Scientist: The target is a histidine phosphatase family protein from Pseudomonadota, possibly just one domain of it: MTTMAPGTTRDRRSASRGGQKPGWIVIARHGQPDADRTVKLTSSQYADWWSAYDRTGLKAGETPPECLLHYGRDADVVFASTLPRAMRTAEAAAPGKQIITDPVFVEAPLPPPPIPGLRTPELWGAWARVSWWFGRHDGQESRQQAELRAEAAAATLVSRALRGENVLLCAHGWFNRMMRPVLRAQGWREIENKGDKYWSHRRYEYEKVK

The starting design is a 65-residue minibinder: PSPEAVAEFESLRRHYLEFKEEIAERIARQGGNPEGAVEDQADDEDTAELGRFLSMIARQLEAEQ

How does it sit on the target?

Colleague: It has two helices, but no placement on the target that can be trusted. All the structures and binding changes we discuss are computed, not observed. Every change is in the binder, and any residue numbered above 100 belongs to the target.

Scientist: The first round changes glutamate 18 to aspartate, alanine 42 to glycine and glutamine 60 to proline. What does that do to binding?

Colleague: Binding is predicted to weaken. Neither version docks reliably, so contacts can't explain it. All three new residues favor helix less than those they replace, which may matter. The starting design remains the parent, the best so far, on which each round builds.

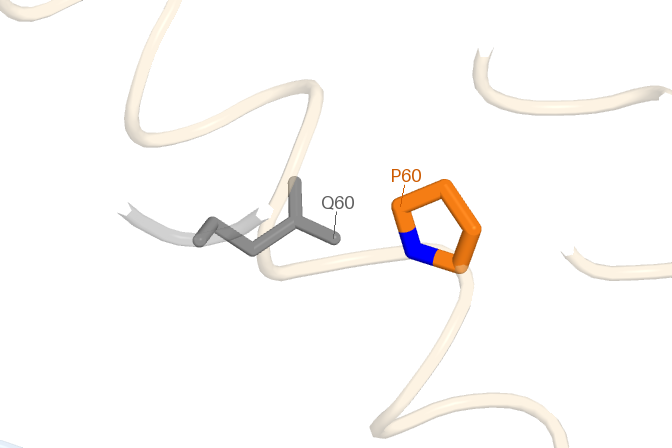
Glutamine 60 to proline, with the old binder laid onto the new pose and no target residue close enough to draw; close-ups show old side chains gray, new ones orange and target residues blue. The close-ups each come from a single predicted structure, whose polar contacts are dashed; a bond that most other predictions lack is treated as absent in the text.

Scientist: Before I order glutamate 22 to tyrosine, does it hurt binding?

Colleague: No, it's essentially neutral in the prediction. Trading a charge for an aromatic ring here in the first helix leaves the placement unresolved, and the parent stays.

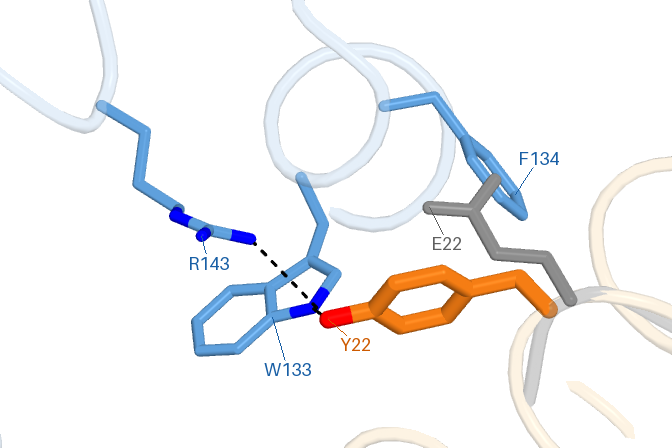
Glutamate 22 to tyrosine, with the old binder laid onto the new pose, near target Trp133, Phe134 and Arg143.

Scientist: Will the target be bound less tightly after glutamate 18 to phenylalanine, phenylalanine 53 to methionine and isoleucine 57 to valine?

Colleague: No, about equally tightly, by the prediction. Contacts do emerge on the second helix, with Met53 against Ala126 and Arg129, and Val57 against Trp127, while Phe18 finds no lasting partner. They bring no clear gain, so nothing is kept.

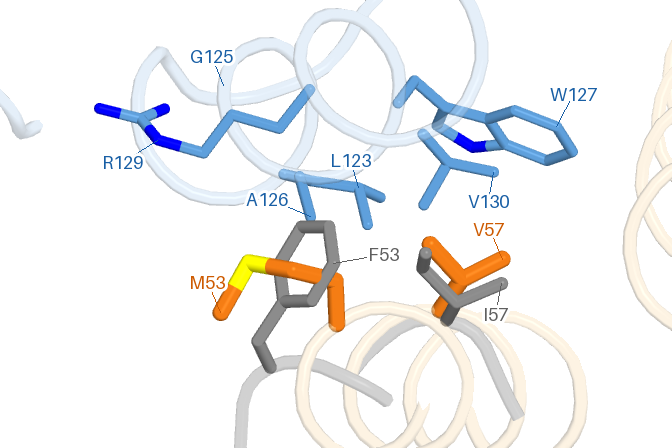
Phenylalanine 53 to methionine and isoleucine 57 to valine, with target Leu123, Ala126, Trp127, Arg129 and Val130.

Scientist: What consequence does glutamate 8 to valine have?

Colleague: Little or none; predicted binding is about the same. Val8, in the first helix, rests against Pro114 in a target loop, but that nonpolar contact is apparently too little to matter. The parent stands.

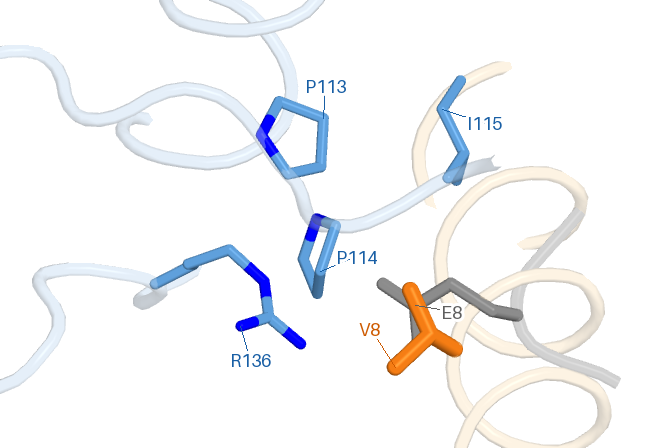
Glutamate 8 to valine, with target Pro113, Pro114, Ile115 and Arg136.

Scientist: Before leucine 61 to aspartate goes on the order sheet, does it hurt?

Colleague: Yes, predicted binding suffers, so it's dropped. Neither version has dependable contacts to compare. A short, charged side chain may simply be a poor substitute for a hydrophobic one late in the second helix.

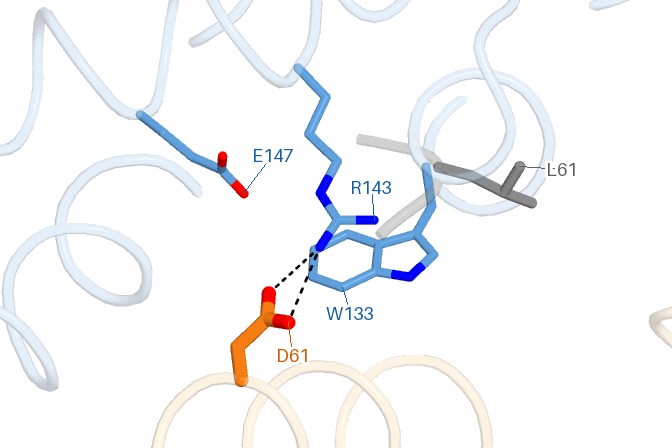
Leucine 61 to aspartate, with the old binder laid onto the new pose, near target Trp133, Arg143 and Glu147.

Scientist: Will the target be held less tightly after glutamate 8 to leucine?

Colleague: No, far more tightly, according to the prediction. The binder now settles into a definite position, with Leu8 nestled against Pro113, Ile115 and Trp127. That nonpolar patch would suit a charged glutamate poorly. Since valine didn't help, removing the charge seems insufficient; leucine's longer reach, and perhaps its greater liking for helices, probably matters too. This becomes the parent.

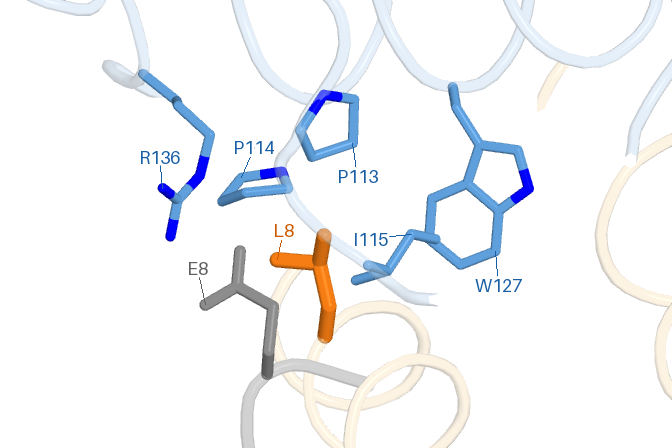
Glutamate 8 to leucine, with target Pro113, Pro114, Ile115, Trp127 and Arg136.

Scientist: What follows from glutamate 4 to leucine, aspartate 46 to glutamate and leucine 50 to alanine?

Colleague: Predicted binding becomes much weaker. In the parent, Glu4 touches Pro116, Asp46 lies against Trp133 and forms a salt bridge with Arg177, and Leu50 meets Val130, Trp133 and Phe134. The variant loses its defined placement. Alanine could leave a hydrophobic gap, and the longer glutamate could misplace the charge, but the effects can't be separated. We keep the parent.

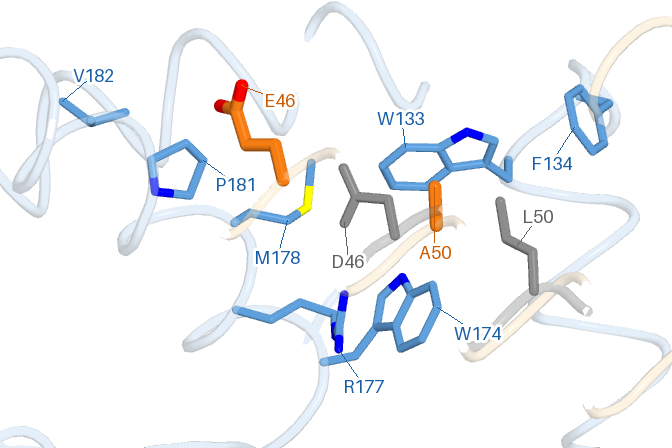
Aspartate 46 to glutamate and leucine 50 to alanine, with the variant laid onto the parent's pose, near target Trp133, Phe134, Trp174 and Arg177.

Scientist: Suppose I order glutamate 35 to alanine, isoleucine 57 to phenylalanine and glutamine 60 to asparagine. Does binding suffer?

Colleague: Yes, badly, in the model, and the set is discarded. Glu35 only grazes Lys210, whereas Ile57 fits against Ala126 and Trp127, and Gln60 against Leu123. Afterwards the docking is uncertain. A ring may crowd position 57, or asparagine may fall short of Leu123.

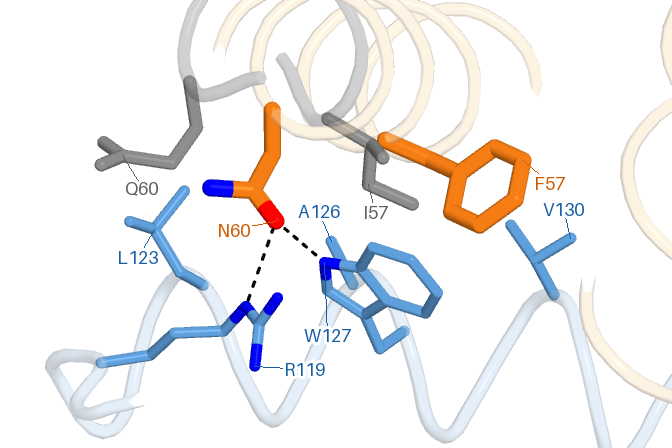
Isoleucine 57 to phenylalanine and glutamine 60 to asparagine, with target Arg119, Leu123, Ala126, Trp127 and Val130.

Scientist: Is the target bound less tightly after phenylalanine 19 to valine, valine 38 to phenylalanine and glutamine 60 to arginine?

Colleague: Yes, much less tightly, as computed. The parent's Phe19 meets the rings of Trp133 and Phe134, Val38 leans on Arg184, and Gln60 on Leu123. The variant has no reliable fit and is set aside. Losing the aromatic contact is one plausible cause, as is added bulk at 38 or added charge at 60.

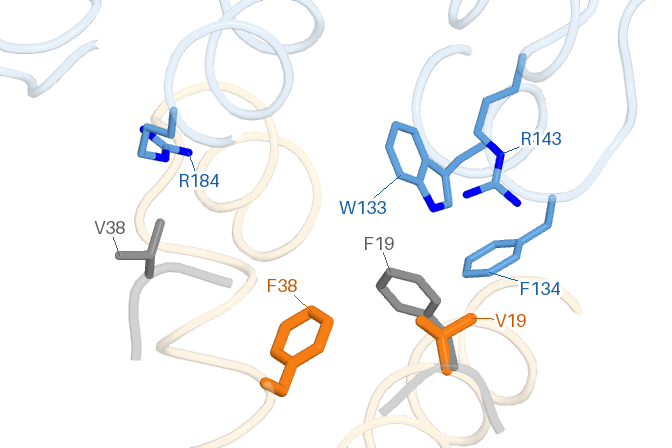
Phenylalanine 19 to valine and valine 38 to phenylalanine, with the variant laid onto the parent's pose, near target Trp133, Phe134, Arg143 and Arg184.

Scientist: What happens with histidine 15 to phenylalanine, glutamate 49 to arginine and isoleucine 57 to phenylalanine?

Colleague: Predicted binding falls sharply, so the parent stays. His15 normally touches Phe134, Glu49 lies along Trp174 and Arg177, and Ile57 meets Ala126 and Trp127. Now the binder can't be placed with any certainty. Arginine at 49 might repel Arg177, though Phe57 is also shared with an earlier losing set.

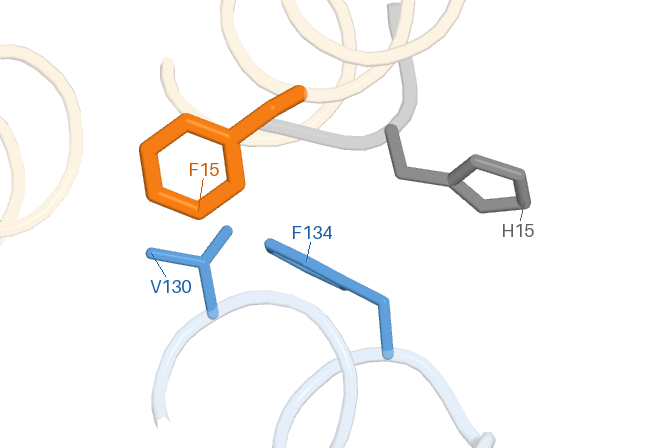
Histidine 15 to phenylalanine, with the variant laid onto the parent's pose, near target Val130 and Phe134.

Scientist: Before I add serine 2 to isoleucine to the order, does it hurt?

Colleague: No, it's predicted to be about neutral. Either residue touches Pro116 from the binder's opening loop. Elsewhere, Val38 gains contact with Ala185, Gln41 rests on Arg184 and hydrogen bonds to it, and Glu45 is no longer close to the like-charged Glu190. These shifts bring no clear benefit, and Ser2 stays.

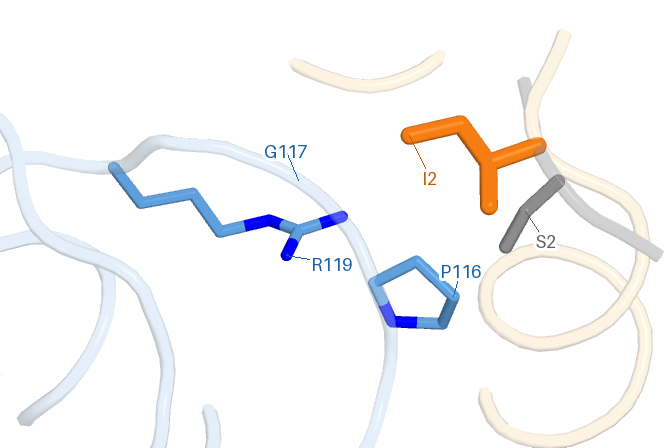
Serine 2 to isoleucine, with target Pro116, Gly117 and Arg119.

Scientist: Will binding be looser after histidine 15 to phenylalanine, glutamate 49 to tryptophan and leucine 50 to methionine?

Colleague: Yes, far looser, the model says. The parent uses His15 against Phe134, Glu49 against Trp174 and Arg177, and Leu50 against Val130, Trp133 and Phe134. The variant finds no convincing position and is dropped. Extra hydrophobic bulk is apparently not enough here; shape, or the acid beside Arg177, may matter more.

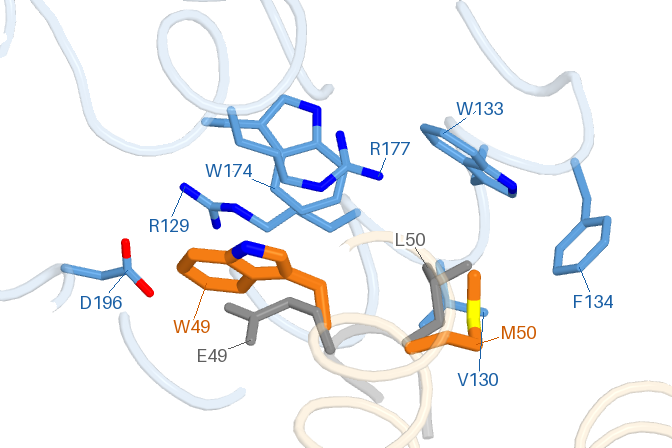
Glutamate 49 to tryptophan and leucine 50 to methionine, with target Val130, Trp133, Phe134, Trp174 and Arg177.

Scientist: What is the effect of leucine 50 to arginine, phenylalanine 53 to alanine and glutamate 64 to aspartate?

Colleague: Much weaker predicted binding, so none is kept. Glu64 only brushes Arg119, but Phe53 spans Ala126, Arg129, Val130 and Trp174, next to Leu50's hydrophobic patch. Putting a charge in that patch while stripping the neighboring ring could explain why the docking becomes unreliable.

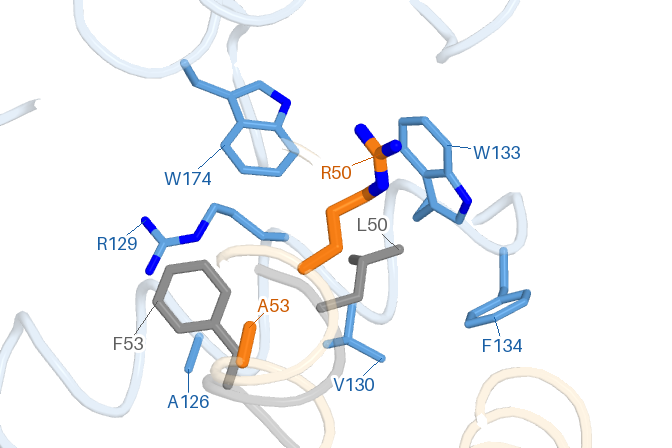
Phenylalanine 53 to alanine and leucine 50 to arginine, with target Ala126, Arg129, Val130, Trp133, Phe134 and Trp174.

Scientist: If I order leucine 54 to alanine, does that hurt binding?

Colleague: Yes, predicted binding suffers greatly. Leu54 touches just Val130, yet with alanine the whole placement becomes uncertain. That seems a lot for so modest a contact, so the leucine may also brace the binder's helices against each other. It stays.

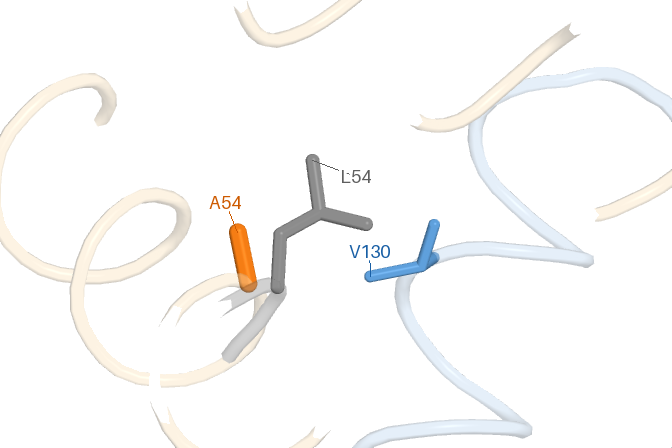
Leucine 54 to alanine, with target Val130.

Scientist: Will the target be bound less tightly after glutamate 45 to methionine?

Colleague: Yes, far less tightly in the prediction. Glu45, on the second helix, forms salt bridges with Arg184 and Arg202, although it also sits near Glu190. Methionine can't pair with those arginines, and the binder loses its settled position. The attraction apparently outweighs the repulsion, and the parent keeps its glutamate.

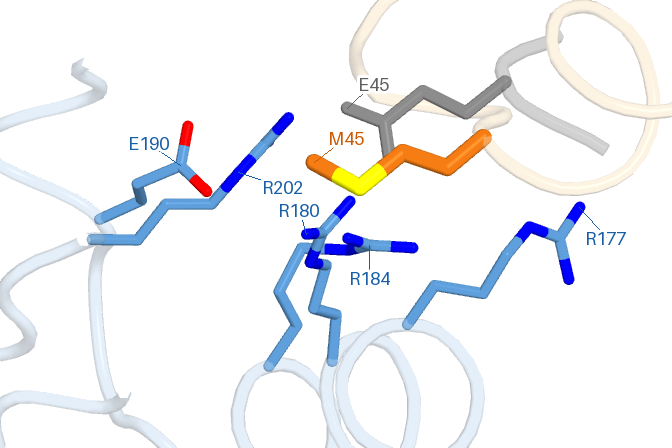
Glutamate 45 to methionine, with target Arg177, Arg180, Arg184, Glu190 and Arg202.

Scientist: What consequence do leucine 17 to glutamate, glutamate 39 to glutamine and phenylalanine 53 to leucine have?

Colleague: Binding is predicted to become stronger, and this is the new parent. Positions 17 and 39 make no consistent target contact before or after. Leu53 keeps phenylalanine's partners, Ala126, Arg129, Val130 and Trp174, and may fit them more comfortably, but no single change can take the credit. Val38 gains Ala185, Gln41 hydrogen bonds to Arg184, and Glu45 is clear of Glu190. Those same shifts accompanied the neutral change at position 2, so the contacts don't fully explain the gain.

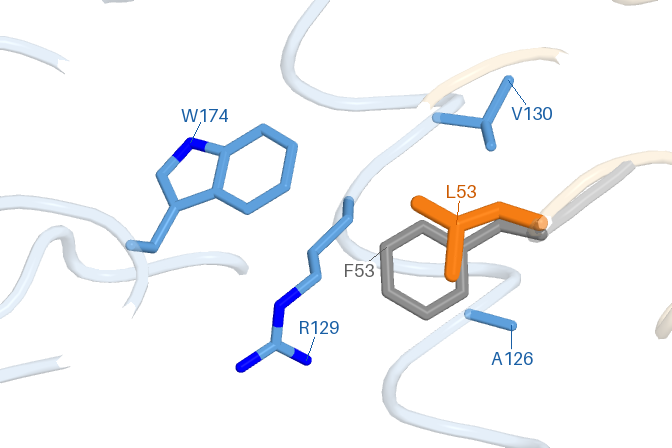
Phenylalanine 53 to leucine, with target Ala126, Arg129, Val130 and Trp174.

Scientist: Before I order leucine 12 to phenylalanine, leucine 50 to lysine and glutamine 60 to asparagine, do they hurt?

Colleague: Yes, severely, by the prediction, so the parent holds. Leu12 sits among Trp127, Val130, Ser131 and Phe134, with Leu50 on the adjoining hydrophobic surface and Gln60 on Leu123. The variant has no dependable placement. A ring might overfill the space at 12, and lysine would bring a charge against nonpolar side chains.

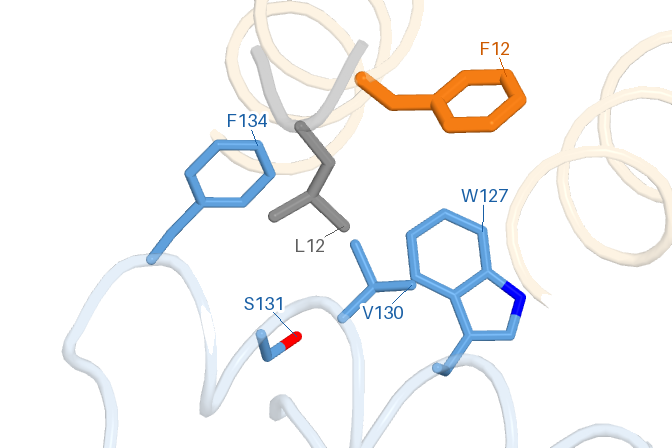
Leucine 12 to phenylalanine, with target Trp127, Val130, Ser131 and Phe134.

Scientist: Is the target held less tightly after glutamate 4 to leucine, leucine 50 to valine and glutamate 64 to valine?

Colleague: Yes, much less tightly, as modelled, although the binder stays docked. Leu4 keeps Pro116 and adds Ile115, which Ala5 now also touches, while Leu8 loses it. Val50 retains Val130, Trp133 and Phe134, Val64 gives up the faint contact with Arg119, and Gln41 lets go of Arg184. Valine may fill position 50 less well, and it favors helices less, but the cause isn't isolated. The parent stays.

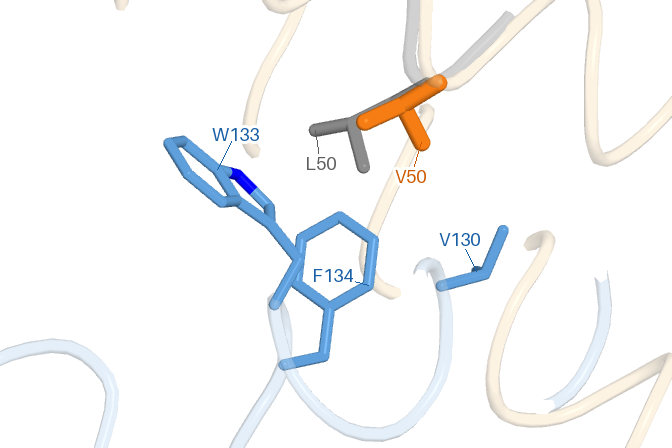
Leucine 50 to valine, with target Val130, Trp133 and Phe134.

Scientist: Which design is best overall?

Colleague: The one carrying glutamate 8 to leucine, leucine 17 to glutamate, glutamate 39 to glutamine and phenylalanine 53 to leucine. It has a confidently modelled interface and is predicted to bind far better than the start: PSPEAVALFESLRRHYEEFKEEIAERIARQGGNPEGAVQDQADDEDTAELGRLLSMIARQLEAEQ

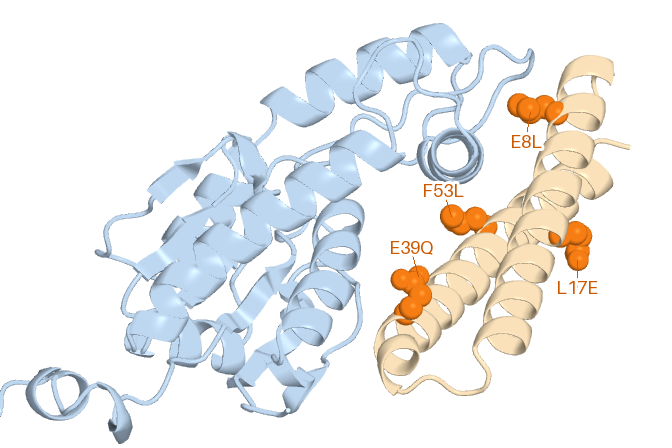
The whole final complex, with the target pale blue, the binder pale orange and side chains that differ from the start as orange spheres.

Scientist: So what does this target want from a binder?

Colleague: The predictions favor well-fitted hydrophobic side chains along the target helix that carries Trp127, Val130, Trp133 and Phe134. The binder's first helix supplies Leu12, Phe19 and, most clearly, Leu8, which links Trp127 to the neighboring loop where valine falls short. The second supplies Leu50, Leu53, Leu54 and Ile57. Beside that patch, they favor acids facing the target's arginines: Glu45 at Arg184, with Asp46 and Glu49 near Arg177.

They argue against a charge at 8, removing the acid at 45 or trimming 54 to alanine, each tested alone. They also discourage replacing Leu50, putting rings at 12, 15 or 57, or swapping Glu49 for arginine or tryptophan, though those changes only appear in combinations, so their individual costs remain uncertain.